Substitutions in a nanobody designed against TonB

The target was the energy transducer TonB from Flavobacterium.

Target sequence: MKNLFFLILLFSFQTVLSQDNESSVAAGEELIYNVTDIDVKAEFPGGMDKFYKYFMKNFVRPENRIPGKILLSFVIESDGSIKRVQVVKSDVDEAFENEAIRILKLSPKWIPAEKDGKKVRTLLFFPVNS

Starting nanobody, numbered sequentially along the chain: DVQLVESGGGSVQAGGSLRLSCAASGKTSNILVFGWFRQAPGKEREGVAAGYPGVDIPYYADSVKGRFTVSLDNAENTVYLQMNSLKPEDTALYYCAATRTIIRNLLDPEKYEYWGQGTQVTVSS

The predicted pose of the binder on its target:
């Protein structure tokens, strides 16, 4: 009876330990470089003006919104994919935030950043006025 | 592998100004956030100001907005806190902190990996 109870507790403990930690680098995951300490910046294909056009073309504005600002952050991975999209600062409503996140997640692959001749992960910021 | 050293603390009368510095050394390439925190006697440590290297989008606690300015000198890996219009309630031990992780609340001290030893700021009436 007590031994069976121990086995159940150990099994439950194992499932709890699988929690994702958004604030830390996963095991085996490479570090993220800040934008001030990279040699070649990550860029949208065709440049950042093309990224702005991509974003504005695909953005569906919610009705009756209050004018405001949103700051998004995201990681450009070493393969050019976008990960870890989040709202850093916002004074707009949730519908606007969710639409901005959706458009970023749909982005084509970027040209990744480089440091010391190697493709690296970097954290980018994108301000949007509503 | 990242060391932070604060300086510039001291005593000043209410209405005065001080400028704190935080020199970062070691492997700073992966620092994503710098923050200033403070702890008054008998109070919990609280966030004051924070920012991202190379990004001019600072974040401030409501109690210091318009009076404090955070800035970064990326060439010297130094973070500054300009404190103007100081009040007696700004009296505290001030800490510089940094992290290599992506965080949501930049003023949450529990999210920071690296800490300086602190510099005392005392504001007399």
């Amino acid at each position: 009876m007590k031994n069976l109870f121990f086995l159940i507790l150990l099994f439950s403990f194992q499932t709890v330990l699988s929690q994702d930690n958004e604030s830390s680098v996963a095991a085996g995951e490479e570090l993220i470089y800040n934008v001030t300490d990279i040699d070649v910046k990550a860029e949208f294909p065709g440049g950042m003006d093309k990224f702005y056009k991509y974003f504005m073309k695909n953005f569906v504005r919610p009705e009756n919104r209050i004018p405001g600002k949103i700051l998004l952050s995201f990681v450009i991975e070493s393969d050019g994919s976008i990960k870890r999209v989040q709202v850093v600062k916002s004074d707009v409503d949730e519908a606007f935030e969710n639409e901005a996140i959706r458009i970023l997640k749909l982005s084509p692959k970027w040209i990744p950043a480089e440091k010391d001749g190697k493709k690296v992960r970097t954290l980018l910021f994108f301000p949007v006025n509503s | 592998d990242v060391q932070l050293v604060e300086s510039g603390g001291g005593s000043v009368q209410a209405g005065g100004s001080l400028r704190l510095s935080c020199a970062a050394s070691g492997k700073t390439s992966n620092i994503l956030v710098f923050g200033w925190f403070r702890q008054a006697p008998g109070k919990e440590r609280e966030g004051v100001a924070a920012g991202y290297p190379g990004v001019d989008i600072p974040y401030y606690a409501d109690s210091v907005k318009g009076r404090f300015t955070v800035s970064l000198d990326n060439a010297e890996n130094t973070v500054y806190l300009q404190m103007n219009s100081l009040k007696p309630e700004d009296t505290a031990l001030y800490y510089c902190a940094a992290t290599r992780t992506i965080i949501r609340n930049l003023l949450d001290p529990e999210k920071y990996e690296y800490w300086g030893q602190g510099t005392q700021v005392t504001v007399s009436s």

All structures and effects described here came from computation, not from measurement.

The first trial, Ser29→Phe/Tyr52→Ala/Pro53→Gly, was strongly disfavored by the calculation. In CDR1, Ser29 had touched target Tyr33 and Asp37 and formed backbone hydrogen bonds with target Asn34. In CDR2, Tyr52 had rested on target Val88 and Phe125, and Pro53 on target Asn34. The variant could not be placed reliably, perhaps because it removed an aromatic contact and loosened a loop at once.

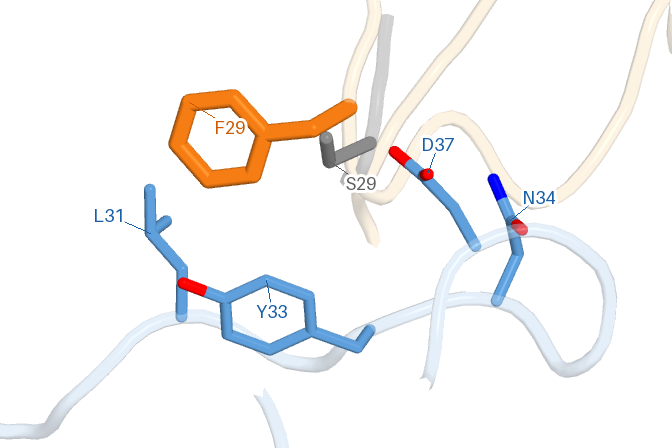
Ser29→Phe overlaid on the earlier pose near target Tyr33, Asn34 and Asp37, with the old side chain gray, the new one orange and the target blue. Each close-up shows one of several predicted models, with close polar atoms joined by dashes; a bond that most other predictions lack is treated as absent in the text.

Ser29→Asp/Asn30→Ser/Leu32→Met, all in CDR1, was also heavily disfavored. The binder's Asn30 had hydrogen-bonded to the backbone of target Ile32, while its Leu32 lay against target Ile32, Asn34 and Leu123. No dependable pose emerged, although placing an aspartate near target Asp37 may have introduced repulsion.

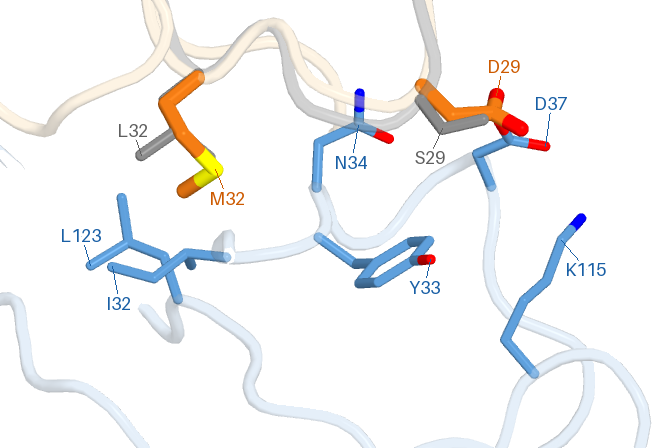
Ser29→Asp and Leu32→Met overlaid on the earlier pose near target Ile32, Asp37 and Leu123.

The calculation strongly disfavored Pro53→Thr/Gly54→Met/Arg104→Leu. Gly54 had only grazed target Thr36, and Arg104 in CDR3 had formed a salt bridge with target Glu22. Leucine cannot make that bridge, and methionine needs far more room than glycine, but the pose was too uncertain to assign blame.

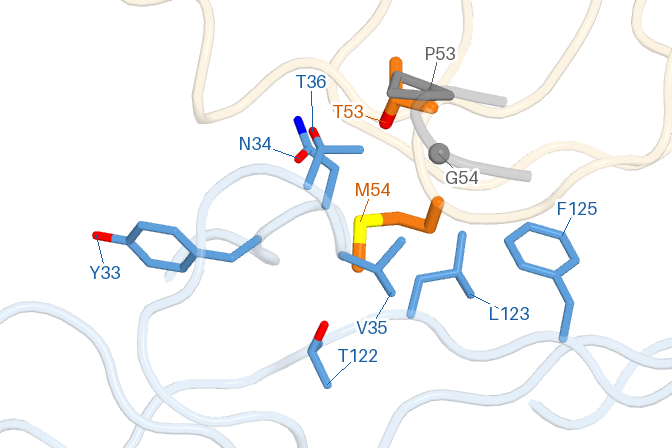
Pro53→Thr and Gly54→Met overlaid on the earlier pose near target Asn34, Thr36 and Phe125.

Ser29→Gln/Asn30→Ser/Ile57→Thr was disfavored by a wide margin. Besides altering two CDR1 contacts, it put a smaller, polar residue where CDR2's Ile57 had met target Leu71. That may have weakened hydrophobic packing, though the model gave no trustworthy arrangement.

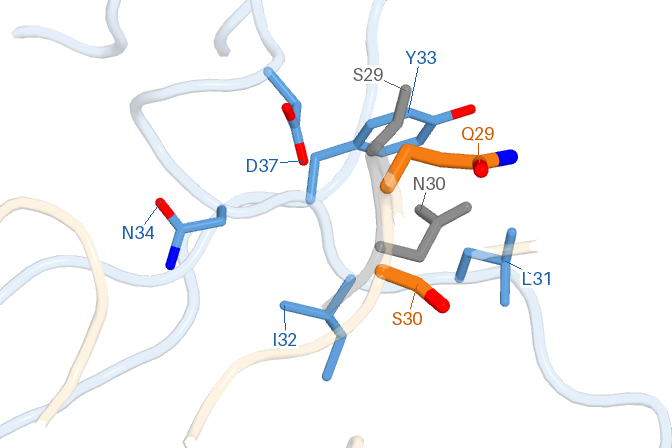
Ser29→Gln and Asn30→Ser near target Leu31, Ile32, Tyr33 and Asn34.

With Ser29→Asn/Tyr52→His, the design was again strongly disfavored. Histidine offers a smaller, more polar ring than tyrosine to the hydrophobic target pair Val88 and Phe125. The new contacts could not be determined, and the starting design remained the running best.

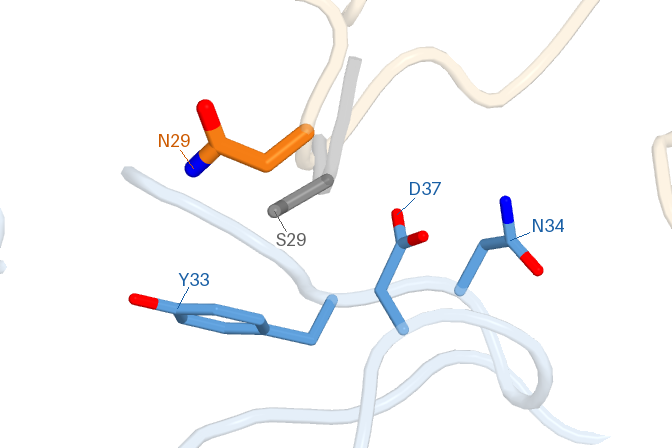
Ser29→Asn near target Tyr33, Asn34 and Asp37.

Ser29→Ile/Ile102→Pro/Glu113→Asp was favored by the calculation and became the running best. Ile29 still lay against target Tyr33 and Asp37, although the backbone bonds from binder positions 28 and 29 to target Asn34 disappeared. In CDR3, Pro102 kept the contacts with target Ile32 and Arg84 and added target Leu123, while position 113 had no stable contact before or after. Better nonpolar packing plausibly outweighed the lost bonds, but no substitution was tested alone.

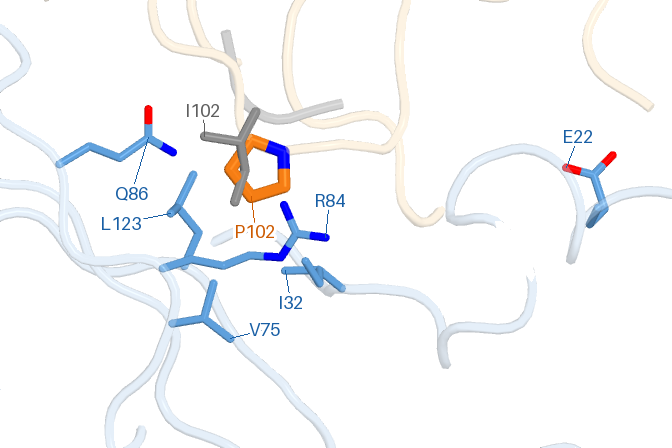
Ile102→Pro near target Ile32, Arg84 and Leu123.

The calculation favored Val33→Ile/Gly54→Ala, and both were carried into the new running best. Binder position 33 stayed clear of the target. Where Gly54 had brushed target Val35 and Thr36, Ala54 settled against target Asn34, suggesting room for a methyl group. Elsewhere, binder Thr101 and Arg104 gained packing with target Ser24 and Glu22, respectively, while a few other contacts lapsed.

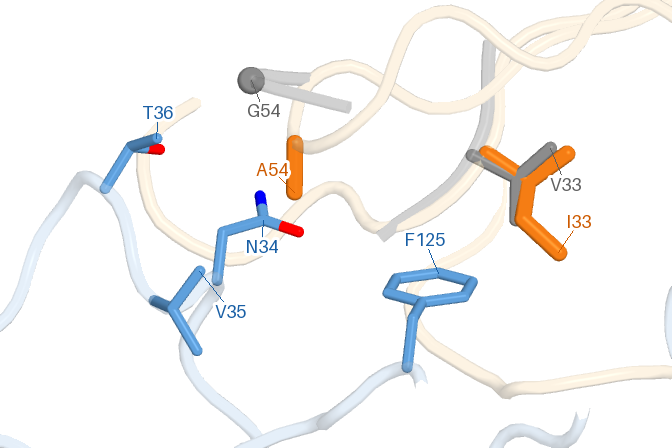
Gly54→Ala and Val33→Ile, with target Asn34, Val35 and Thr36.

Leu32→Tyr/Ile103→Leu was strongly disfavored. The binder's Leu32 had sat against target Ile32 and Leu123, whereas its Ile103 had scarcely reached target Glu22 and Gln86. A tyrosine ring may have fitted the aliphatic patch poorly, but no reliable pose was available to confirm this.

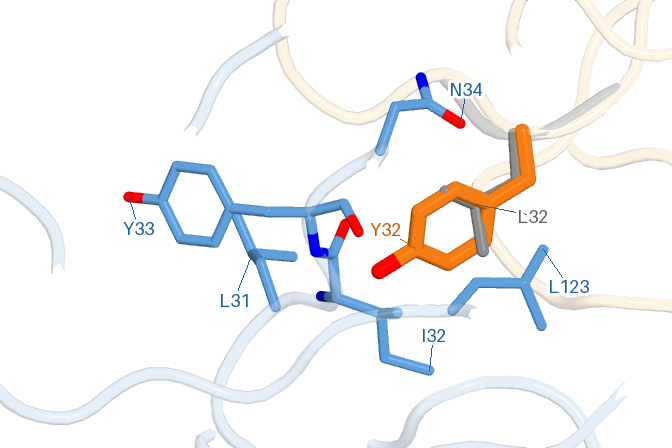
Leu32→Tyr overlaid on the earlier pose near target Ile32 and Leu123.

Thr101→Leu/Pro102→Trp/Arg104→Lys, all in CDR3, was sharply disfavored by the calculation. Leu101 lost threonine's packing on target Ser24 and Val25 and its hydrogen bond to the Val25 backbone. Trp102 still touched target Ile32, Arg84 and Gln86, but lacked proline's contact with target Leu123 and its backbone bond to Gln86. Lys104 lost the salt bridge to target Glu22, so keeping the charge did not preserve the interaction.

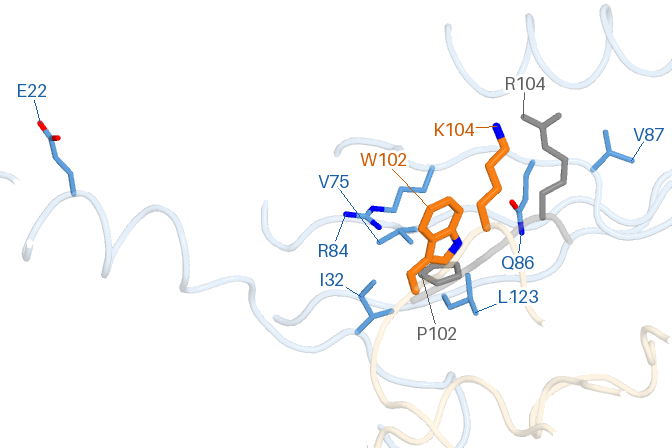
Pro102→Trp and Arg104→Lys near target Glu22, Ile32, Gln86 and Leu123.

The calculation heavily disfavored Asn30→Lys/Ile103→Leu/Asp113→Asn. Lys30 kept the packing on target Leu31 and Tyr33 but lost the hydrogen bond to the backbone of target Ile32. Leu103 remained peripheral, and Asn113 moved against target Ser24. These modest changes did not clearly explain so large an effect.

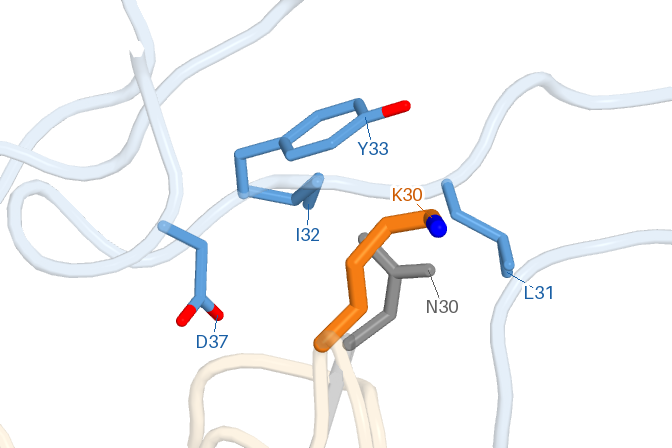
Asn30→Lys near target Leu31, Ile32 and Tyr33.

Tyr52→Phe/Pro53→Val/Ile103→Pro was disfavored. Phe52 retained target Val88 and Phe125 and added target Leu123, Val53 pressed closer to target Asn34, and Pro103 only skimmed target Gln86. The added packing did not account for the result; moving prolines into and out of loops may have carried a conformational cost.

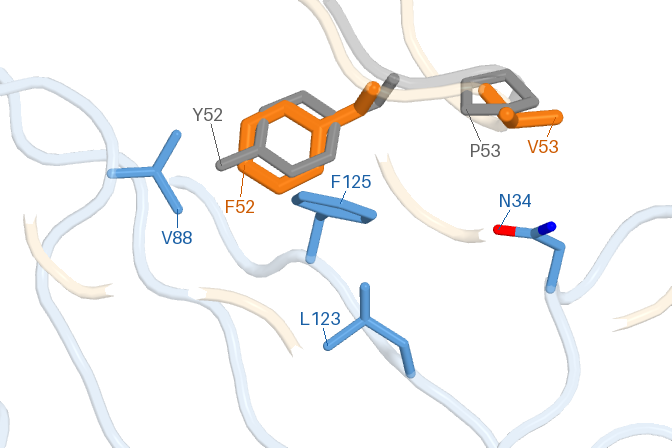
Tyr52→Phe and Pro53→Val near target Asn34, Val88, Leu123 and Phe125.

For Lys27→Arg/Asn30→Thr/Asn105→Tyr, the verdict was strongly unfavorable. Arg27, like the lysine before it, hardly touched target Leu31. Thr30 lay along target Leu31, Ile32 and Tyr33 without asparagine's hydrogen bond. Tyr105 lost a marginal contact with target Glu22, and binder Arg104 stopped packing on that glutamate. The cost could have arisen in either CDR1 or CDR3.

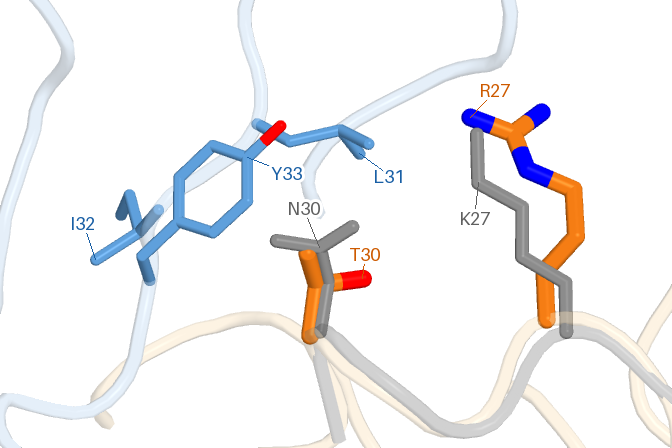
Asn30→Thr and Lys27→Arg near target Leu31, Ile32 and Tyr33.

Thr28→Ile/Asn30→Gly/Tyr59→Arg was favored, and all three passed into the running best. Position 28 had no lasting contact in either form, and Gly30 gave up asparagine's packing and hydrogen bond, showing that the bond was dispensable in this combination. In CDR2, where Tyr59 had not engaged the target, Arg59 lay against target Val88 and hydrogen-bonded to its backbone, a role suited to a long side chain tipped with donors. Binder Arg100 also gained target Leu31, while binder Leu32 lost target Leu123. The new bond and a more flexible CDR1 may both have helped.

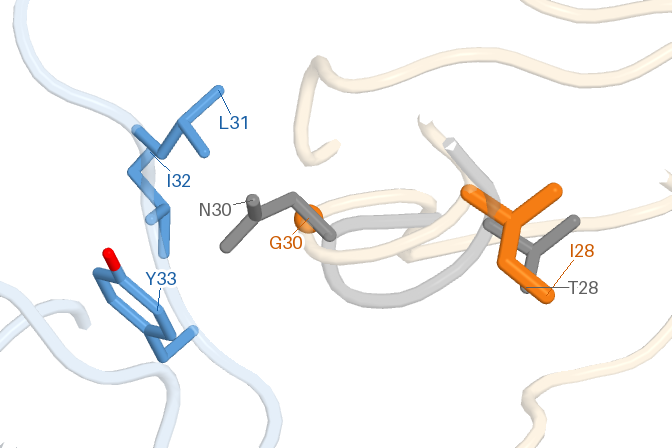
Asn30→Gly and Thr28→Ile, with target Leu31, Ile32 and Tyr33.

Gly30→Val/Val55→Ile/Pro102→Leu was strongly disfavored by the calculation. Gly30 had only lightly touched the target, Val55 had rested on target Phe125, and Pro102 had fitted against target Ile32, Arg84 and Leu123. All three replacements were larger, and two removed residues with distinctive backbone preferences. Crowding or altered loop shape was possible, but the pose was unresolved.

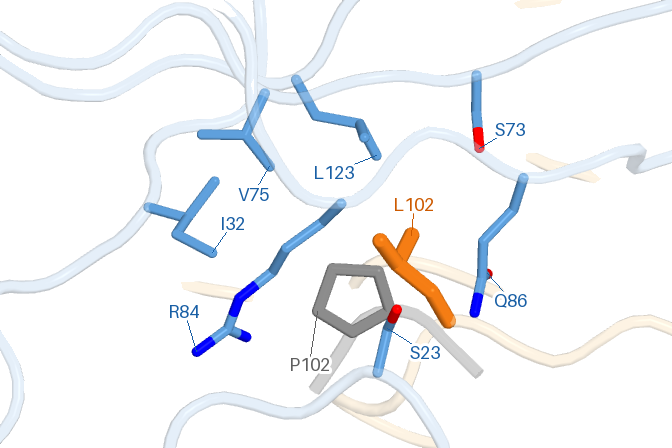
Pro102→Leu near target Ile32, Arg84, Gln86 and Leu123.

The calculation disfavored Arg100→Leu/Asp113→Gln. In CDR3, Leu100 met target Val25 instead of Leu31, and Gln113 made only glancing contacts around target Ser24. The backbone bond to target Gln86 shifted from binder Pro102 to Ile103, while binder Ile29 and Arg59 lost their packing on target Lys115 and Val88, respectively. This suggested a less favorable seating of the whole binder.

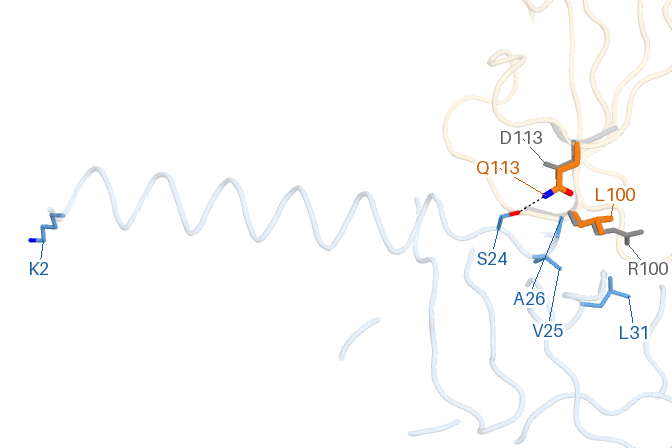
Arg100→Leu and Asp113→Gln near target Ser24, Val25 and Leu31.

Leu32→Val/Arg100→Asn was disfavored by a large margin. Binder Val32 touched target Leu123 as well as Ile32, and Asn100 kept target Leu31 while adding packing and a hydrogen bond to the backbone of target Ile32. However, Ile29 and Arg59 again lost their packing on target Lys115 and Val88, and binder Ala54 traded target Asn34 for Phe125. Local gains seem to have come at the expense of the wider fit.

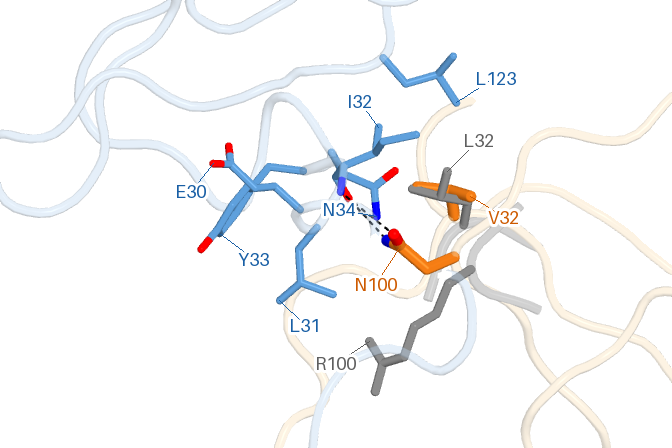
Arg100→Asn and Leu32→Val near target Leu31, Ile32 and Leu123.

The best design overall carried Thr28→Ile/Ser29→Ile/Asn30→Gly/Val33→Ile/Gly54→Ala/Tyr59→Arg/Ile102→Pro/Glu113→Asp. The calculation favored it greatly over the start and predicted its interface with confidence.

Final sequence: DVQLVESGGGSVQAGGSLRLSCAASGKIIGILIFGWFRQAPGKEREGVAAGYPAVDIPRYADSVKGRFTVSLDNAENTVYLQMNSLKPEDTALYYCAATRTPIRNLLDPEKYDYWGQGTQVTVSS

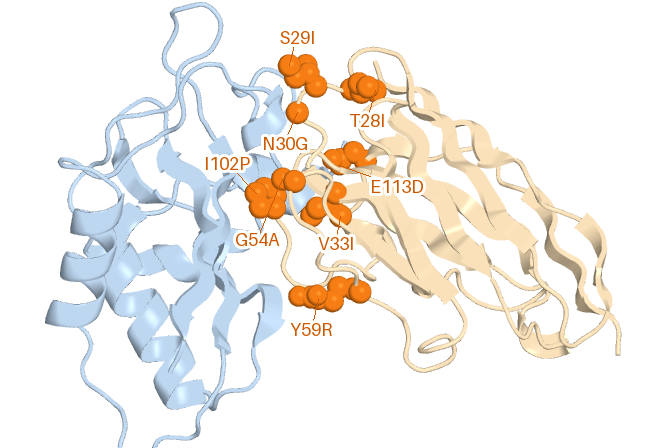
The final complex, with the target pale blue, the binder pale orange and the side chains that differ from the start as orange spheres.

The predictions favored a binder that covered both the target's loop from Leu31 to Asn34 and its neighboring strands. In CDR1, this meant an aliphatic Ile29 against target Tyr33, Asp37 and Lys115, glycine at 30, a backbone bond from binder Ile31 to target Asn34, and Leu32 against target Ile32. In CDR2, it meant an aromatic Tyr52 on target Val88 and Phe125, a small Ala54 at target Asn34, hydrophobic Val55 and Ile57 at target Phe125 and Leu71, and Arg59 reaching the target Val88 backbone. In CDR3, it meant a long Arg100 against target Leu31, a polar Thr101 bonding to the target Val25 backbone, and a compact Pro102 against target Ile32, Arg84 and Leu123, with a backbone bond to target Gln86.

The predictions argued against polar or aromatic replacements at binder position 29, bulky residues at 54 or 102, and replacing Leu32, Tyr52, Pro53, Arg100 or Arg104. Because substitutions always came in groups, these preferences remained inferences, and extra contacts alone did not ensure a better predicted fit.